The target is TsaE, a tRNA threonylcarbamoyladenosine biosynthesis protein from Pseudomonadota.

Target sequence: MANLAREIAASSHASDVIGLKGTLGAGKSFFAKNFINFLQEKPTEILSPTFNLVYSYNTRKGEVFHFDLYRLKNAGELENIGFFDALKNGICLIEWPEIAKNFLKKNYTEIEIKTIAGKEEAREIRITHS

Starting minibinder sequence: NEEEEAANGRYSEIIVTIEIPVPDEDEEEKEELTIPGPTVEVLAERSFLRLIETMIANYDEVSVEEKGGKLYIKMVKREKINQ

This is the structural model for those sequences.
């Protein structure tokens, strides 16, 4: 999965939005770490945005915003965390994108990561783009 | 922790399925996608199709199925984690 994250990062441009779906432990944060580290000049520790809702990183393709929307109660909270400004200004990686779906209509790639029963070390990944 | 270890490249097999809408006869915003076999017409941005074509070149197995107005591109890559 690290190679998939790097391939998608290499093809990304400013204003691209990537939604990460999947259960806890499916690999969303691992994908995000590899995506951001690949674009950085020097890899840094990638912090979990679960409690802070967003972290940003400077990369060779501009700023990358890493969101986790799991704890949001409604879409009205998105403006307070700078969500709409991030969409205009950089590449956005969004864990648990469902609450924001109505705002993710164009330049949006959705990546759903599923585990495979009986194959703990394998993943099934579904990609759509709009 | 166990979740991080599971995510850190212990995957033996990665199966990627990409779903792309296929145009009906009246649609004019068609693009060509190069796959193993024939070139096909799809509804997707050219930049996304270039990503797909790059992935196809780098994956071990590729199969394509058209079903229900969508093209399903299944790609499999096997990674060695125990040697």
């Amino acid at each position: 999965m690290a190679n998939l994250a790097r391939e998608i990062a290499a093809s990304s441009h400013a204003s691209d939005v990537i939604g990460l779906k999947g259960t806890l432990g499916a690999g969303k944060s691992f994908f995000a770490k590899n995506f951001i580290n690949f674009l950085q000049e020097k890899p840094t520790e990638i912090l979990s945005p679960t409690f802070n809702l967003v972290y940003s990183y400077n990369t060779r393709k501009g700023e990358v915003f890493h969101f986790d929307l799991y704890r949001l109660k409604n879409a009205g909270e998105l403006e307070n965390i700078g969500f709409f400004d991030a969409l205009k200004n950089g590449i956005c990686l969004i864990e648990w994108p469902e609450i924001a779906k109505n705002f993710l209509k164009k330049n949006y790639t959705e990546i759903e990561i599923k585990t495979i029963a009986g194959k703990e070390e394998a993943r099934e990944i579904r990609i759509t783009h709009s | 922790n166990e979740e991080e270890e599971a995510a850190n490249g212990r995957y033996s097999e990665i199966i990627v399925t990409i779903e792309i809408p296929v145009p009906d006869e009246d649609e004019e915003e068609k693009e060509e996608l190069t796959i193993p076999g024939p070139t096909v017409e799809v509804l997707a941005e050219r930049s996304f199709l270039r990503l797909i074509e790059t992935m196809i070149a780098n994956y071990d197995e590729v199969s394509v199925e058209e079903k229900g107005g969508k093209l399903y591109i299944k790609m499999v890559k096997r990674e060695k984690i125990n040697q």

All structures and binding effects here are predictions rather than measurements, and they may be mistaken.

What does Asn8→Asp/Phe48→Pro do to the starting binder? Computed binding goes down sharply, and the variant cannot be reliably placed on the target. The binder's Phe48 had rested against the target's Ile127 and His129, while its loop residue Asn8 only grazed target Phe30. Proline removes an aromatic ring and may distort the helix that holds position 48, a likely cause, though the two changes are not separated.

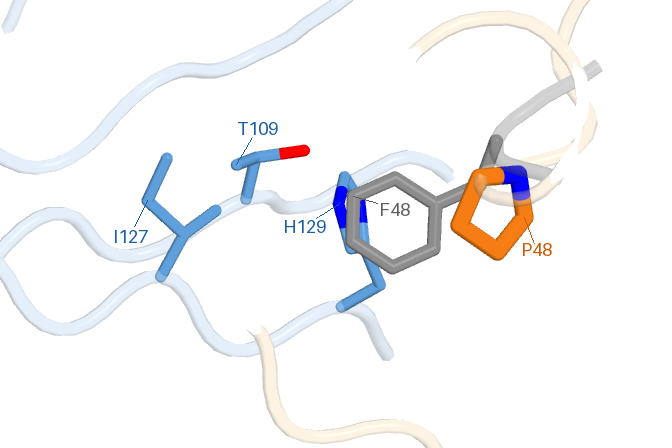
Phe48→Pro near target Thr109, Ile127 and His129, with the old side chain gray, the new one orange and target residues blue. Each close-up shows one of several predicted models, with close polar atoms joined by dashes; the text counts only contacts that most of the models share.

How does Lys77→Glu, a charge reversal on a binder strand, fare? The variant is a better predicted binder and becomes the running best. Lysine hardly reached the target's Asn3, whereas glutamate hydrogen-bonds to it, plausibly because a carboxylate is a good acceptor. Elsewhere, binder Ser12 gains a hydrogen bond to the backbone of target Glu121, and binder Tyr11 loses one to target Arg123.

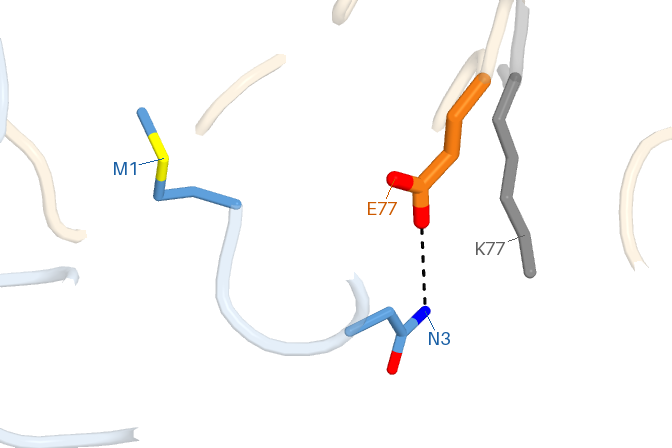
Lys77→Glu beside target Met1 and Asn3.

With Glu77 carried forward, what comes of Ile15→Arg/Phe48→Ser? The pair is predicted to diminish binding greatly. Binder position 15 keeps its backbone hydrogen bonds to the target strand at Arg123 and Ile125, but arginine leaves target Glu124 for Ile116 and brings its positive charge near target Lys119. The binder's Ser48 loses target Ile127 and only brushes His129, and the binder shifts. Repulsion and lost packing may both contribute.

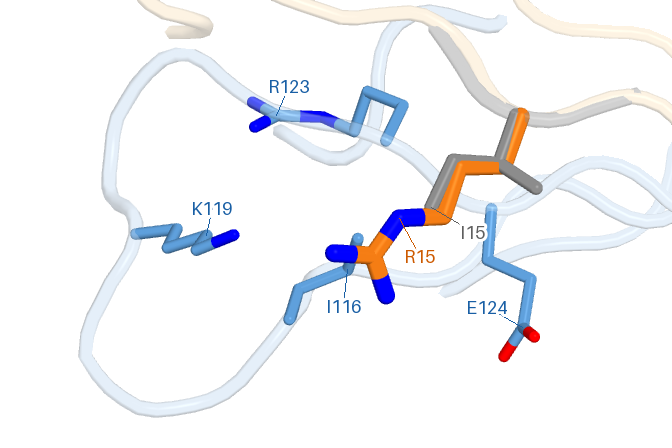
Ile15→Arg among target Ile116, Lys119, Arg123 and Glu124.

What about Glu19→Lys/Leu51→Ile? This variant is a far poorer predicted binder, with no dependable bound arrangement. The binder's strand residue Glu19 had formed a salt bridge with target Arg126, and its helical Leu51 had nestled against target Glu7, Ile8 and Ser11. Lysine could repel the arginine, and isoleucine, branched near the backbone, could fit less well between the helices.

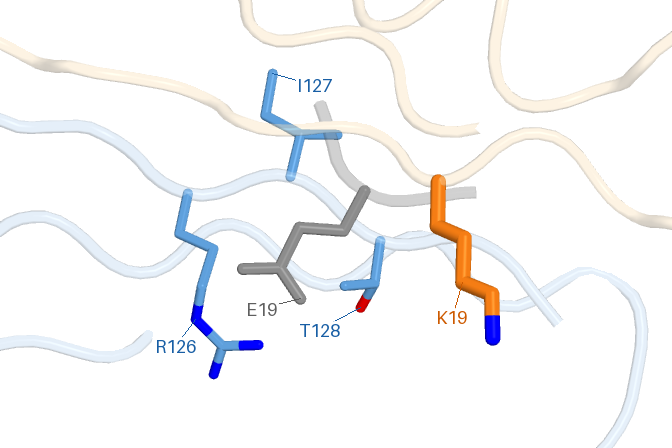
Glu19→Lys, overlaid on the earlier design's pose, with target Arg126, Ile127 and Thr128.

Does Asn8→Thr, in a binder loop, make a difference? Computed binding stays about level, and the change is not kept. In the running best, Asn8 lies against target Phe30, and threonine gives up that contact. Meanwhile binder Glu3 meets target Leu24 and approaches the like charge of target Glu95. The contact at position 8 seems dispensable.

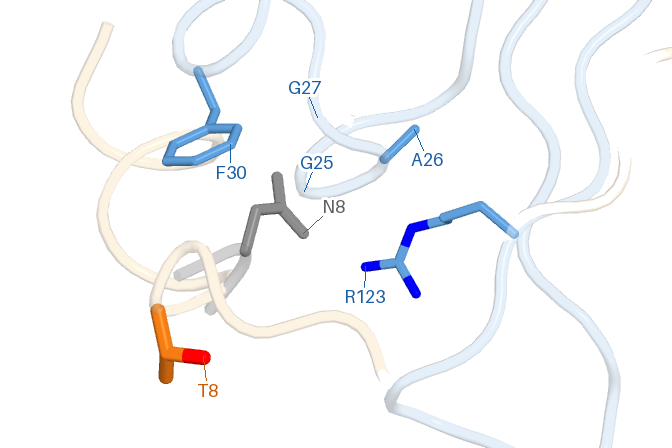
Asn8→Thr with target Gly25, Ala26, Gly27, Phe30 and Arg123.

What happens with Ile18→Pro, in the binder strand that pairs with the target? The variant is predicted to bind much worse and has no trustworthy placement. Isoleucine had leaned on target Ile127. Proline lacks a backbone amide hydrogen and fits strands poorly, so it probably disturbs the pairing as well as that hydrophobic contact.

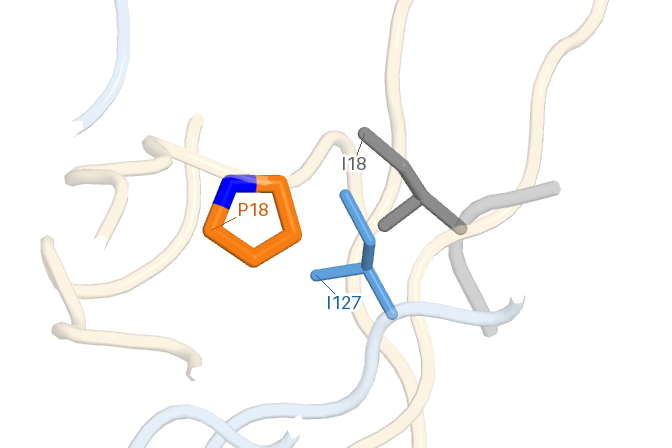
Ile18→Pro, superimposed on the earlier design's pose, beside target Ile127.

How does the binder respond to Glu19→Tyr/Glu45→Lys? Its computed binding falls steeply. Tyr19 keeps the backbone bond to target Ile127 and lies along target Arg126 and Thr128, but cannot form the salt bridge. In a binder loop, Lys45 touches target His129 without the former hydrogen bond and bonds to target Asn107 instead, while the binder moves. Both variants lacking Glu19 fare badly, suggesting that its charge matters, although each carries a second change.

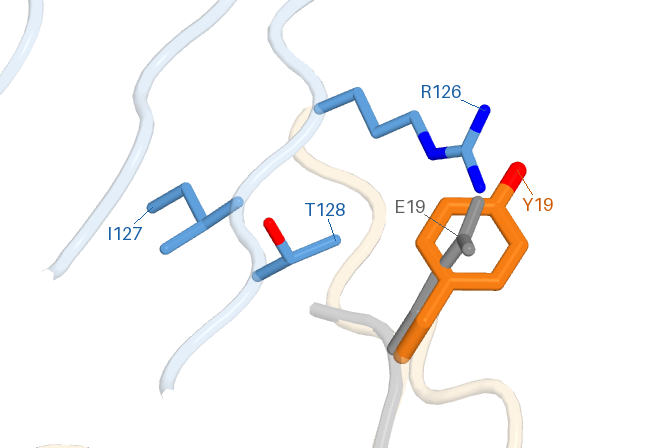
Glu19→Tyr alongside target Arg126, Ile127 and Thr128.

What is the effect of Glu3→Ile, near the binder's amino terminus? Predicted binding is essentially unchanged, so the running best stands. Glutamate had no lasting partner, while isoleucine settles against the target's Gly25. A glycine offers little surface to bury, which may be why the new contact adds so little.

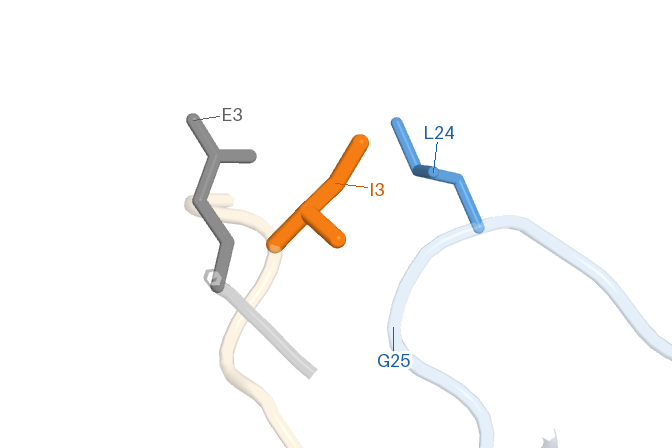
Glu3→Ile near target Leu24 and Gly25, with the old binder laid onto the new pose.

And Phe48→Met, on its own? This variant is predicted to bind worse. Methionine still reaches target His129 but loses Ile127, and binder Leu51 parts from target Ser11. Being hydrophobic is apparently not enough at this helix position: a broad, rigid ring seems to span the two target residues better than a flexible chain.

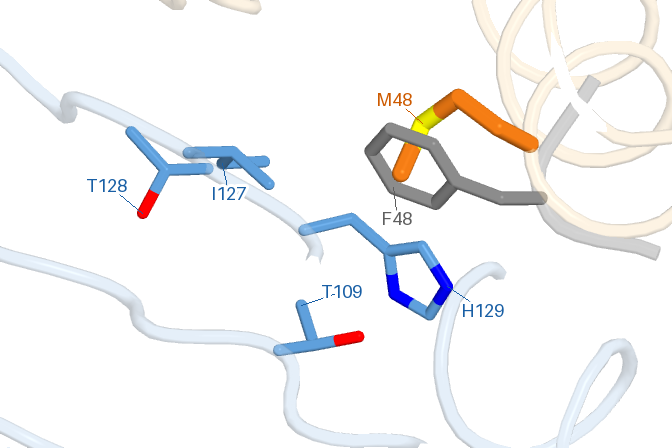
Phe48→Met facing target Thr109, Ile127, Thr128 and His129.

What follows when Glu13→Asp/Thr17→Ser alters the pairing strand? Computed binding goes down. Both positions keep their backbone hydrogen bonds, but the shorter Asp13 makes no salt bridge with target Lys119. Packing also lapses between binder Ile14 and target Ile125, and between binder Glu19 and target Arg126. Even chemically similar replacements may loosen a strand's fit, though either could be responsible here.

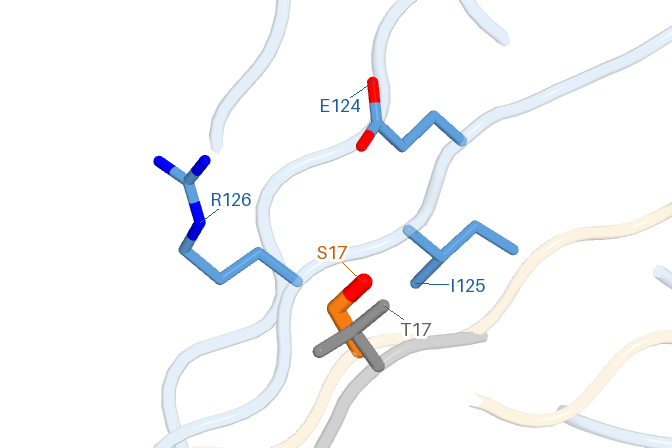
Thr17→Ser opposite target Glu124, Ile125 and Arg126.

Where does Ile18→Pro/Tyr59→Ala lead? It gives a much poorer predicted binder, whose position on the target is uncertain. Binder Ile18 had contacted target Ile127, while Tyr59, in a binder loop, only skimmed target Glu7. Proline alone already caused a large predicted loss, so this says little about alanine.

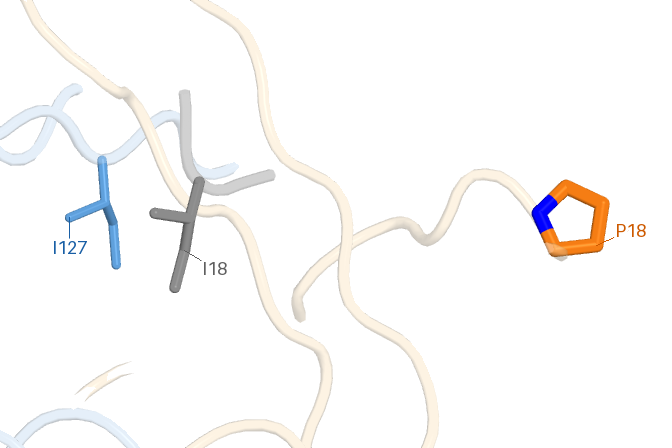
Ile18→Pro by target Ile127, with the variant placed on the earlier design's pose.

What does Phe48→Gly bring? It is predicted to diminish binding severely. With no side chain, position 48 loses target Ile127 and scarcely meets His129. The binder shifts, its Glu19 no longer packing against target Arg126 nor its Leu51 against target Glu7, and a new hydrogen bond from binder Arg50 to target His13 does not compensate. Glycine probably leaves a gap and may also weaken the helix.

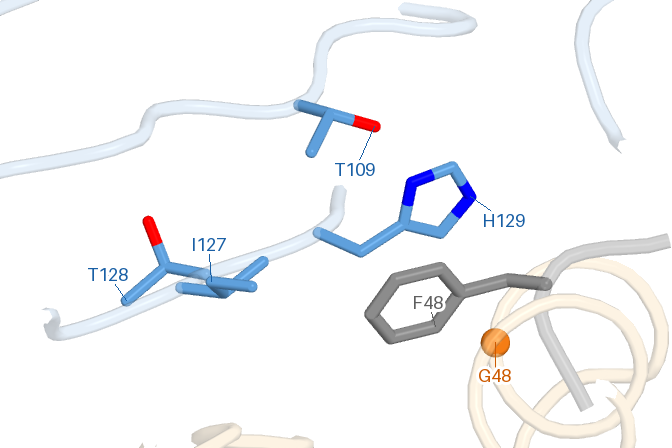
Phe48→Gly near target Thr109, Ile127, Thr128 and His129.

How does Glu13→Leu compare with the running best? The two are predicted to bind about equally, and glutamate stays. Leucine keeps the backbone bond to target Arg123 and trades the salt bridge with target Lys119 for contact with Ala122, while binder Ile14 loses its packing against target Ile125. The salt bridge thus looks replaceable, perhaps because nonpolar contact makes up for it.

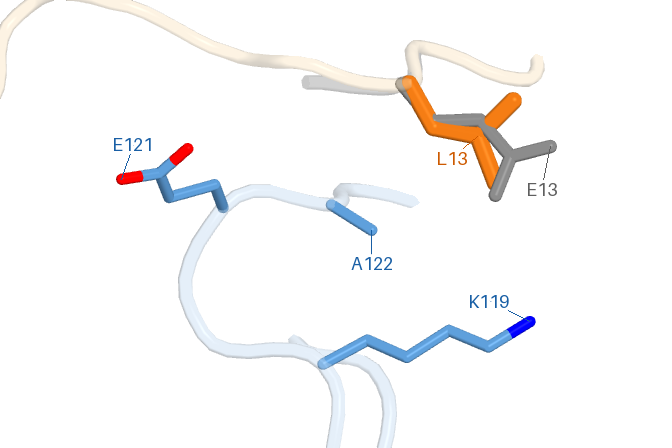
Glu13→Leu beside target Lys119, Glu121 and Ala122.

What of Glu13→Asp/Glu45→Ser? The variant is a poorer predicted binder. Ser45 preserves the hydrogen bond to target His129, but Asp13 again loses target Lys119. As the binder moves, its Tyr11 leaves target Met1 and Arg123, and its Ser12 loses backbone pairing with target Glu121. Aspartate may offer neither glutamate's reach nor leucine's packing, though it is not tested alone.

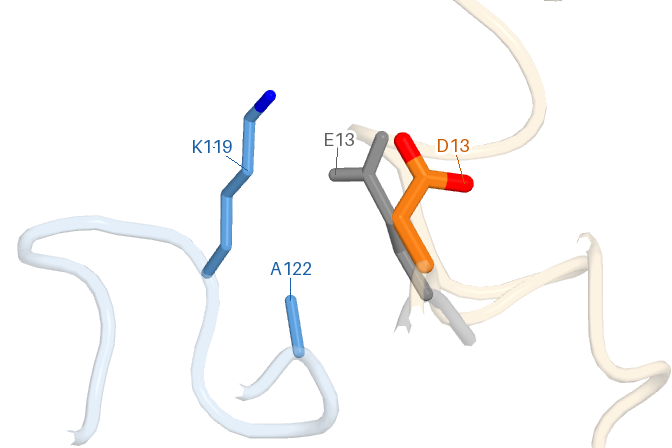
Glu13→Asp with target Lys119 and Ala122.

Does Glu5→Gln/Asn8→Tyr alter the picture? Computed binding holds roughly steady, and neither change is carried forward. Binder position 5 has no stable target contact before or after, and Tyr8 drops the contact with target Phe30. This opening stretch of the binder again appears to contribute little.

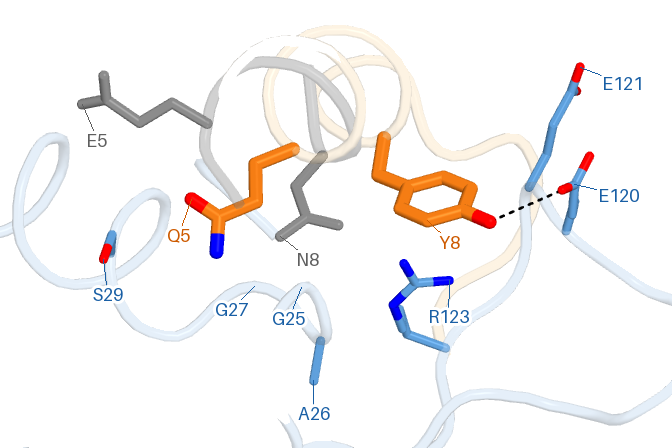
Glu5→Gln/Asn8→Tyr near target Gly25, Ala26, Gly27, Ser29, Glu120, Glu121 and Arg123.

What results from Ile15→Trp/Ile20→Val, both in the pairing strand? Together they are predicted to boost binding, and the variant becomes the running best. Like isoleucine, Trp15 bonds through its backbone to target Arg123 and Ile125 and rests on Glu124, while position 20 still has no steady partner. Binder Glu13 gains contact with target Ala122, and binder Asn58 loses a hydrogen bond to target Glu7. The large ring may cover more surface, but the contacts do not reveal which change helps.

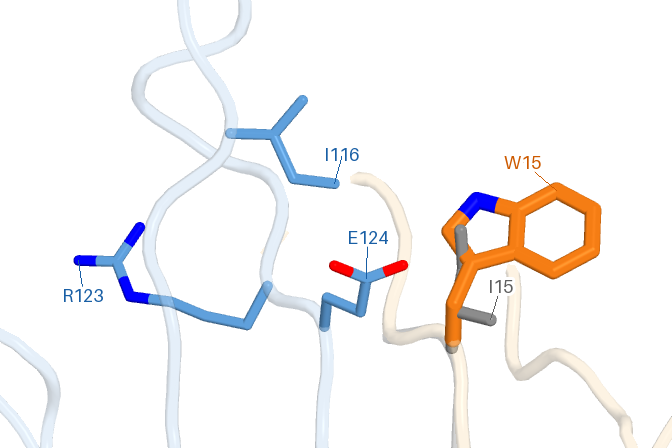
Ile15→Trp among target Ile116, Arg123 and Glu124.

With Trp15 and Val20 in place, how does Glu13→Gly/Ile18→Met turn out? The variant is predicted to bind far worse. Met18 still touches target Ile127, but Gly13 retains only its backbone bond to target Arg123, losing Lys119 and Ala122. The binder repositions, and its Tyr11 comes away from target Met1, Phe30 and Arg123, although its Glu77 gains a hydrogen bond to the Met1 backbone. Glycine may slacken this end of the strand, but methionine could share the blame.

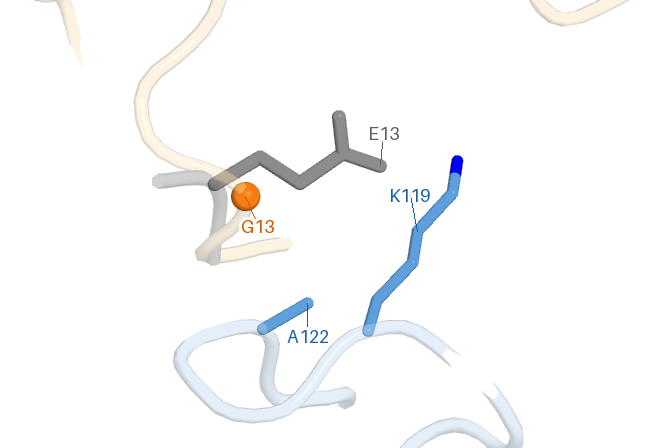
Glu13→Gly next to target Lys119 and Ala122.

What does Pro38→Glu, on another binder strand, do? Computed binding goes up, making this the running best. Neither residue has a steady contact with the target, so the contacts do not explain the gain. One possibility is that replacing proline lets the strand sit more regularly within the binder's own fold.

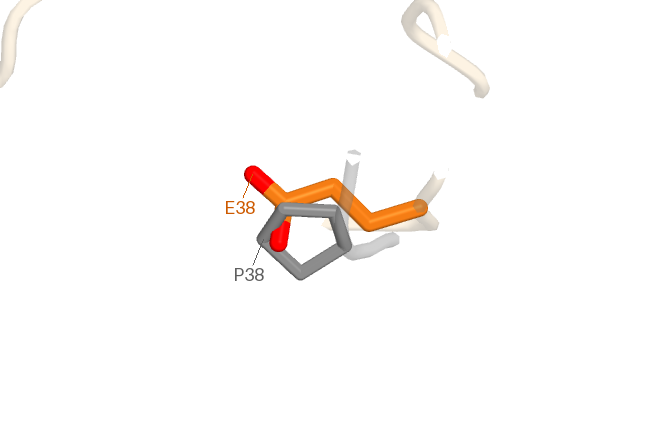
Pro38→Glu, with no target residue near enough to be drawn.

The overall best design carries Ile15→Trp/Ile20→Val/Pro38→Glu/Lys77→Glu. It is predicted to bind far better than the start, with a confidently modelled interface.

Final sequence: NEEEEAANGRYSEIWVTIEVPVPDEDEEEKEELTIPGETVEVLAERSFLRLIETMIANYDEVSVEEKGGKLYIKMVEREKINQ

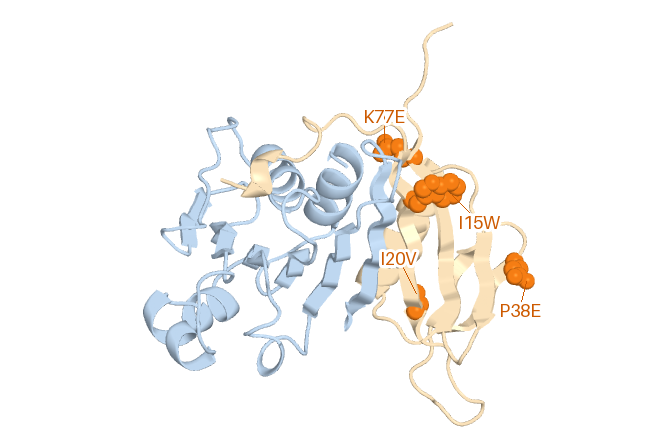
The whole final complex, with the target pale blue, the binder pale orange and the side chains that differ from the start as orange spheres.

The predictions favor a binder whose residues 12 to 19 run alongside target Glu121 to Ile127, joined by backbone hydrogen bonds. On that binder segment, position 13 suits a side chain with some reach, either glutamate for target Lys119 or leucine for target Ala122. Hydrophobic Ile14, Val16 and Ile18 cover target Ile125 and Ile127, tryptophan at 15 does well in company with Val20, and an acidic residue at 19 complements target Arg126. Just before the segment, binder Tyr11 lies against target Met1, Phe30 and Arg123.

On the binder's helix, they favor aromatic Phe48 across target Ile127 and His129, with nonpolar Leu51 and Met55 meeting the target's first helix. Around this core, binder Glu77, Glu45 and Tyr59 hydrogen-bond to target Asn3, His129 and Glu7 respectively, and glutamate is preferred to proline at binder position 38. The changes tried at binder positions 3, 5 and 8 offer no predicted gain. The predictions argue against proline in the pairing strand and against losing the ring at 48. Less certainly, since the evidence comes from paired changes, they also disfavor short side chains at 13, a positive charge at 15 and removal of the acid at 19.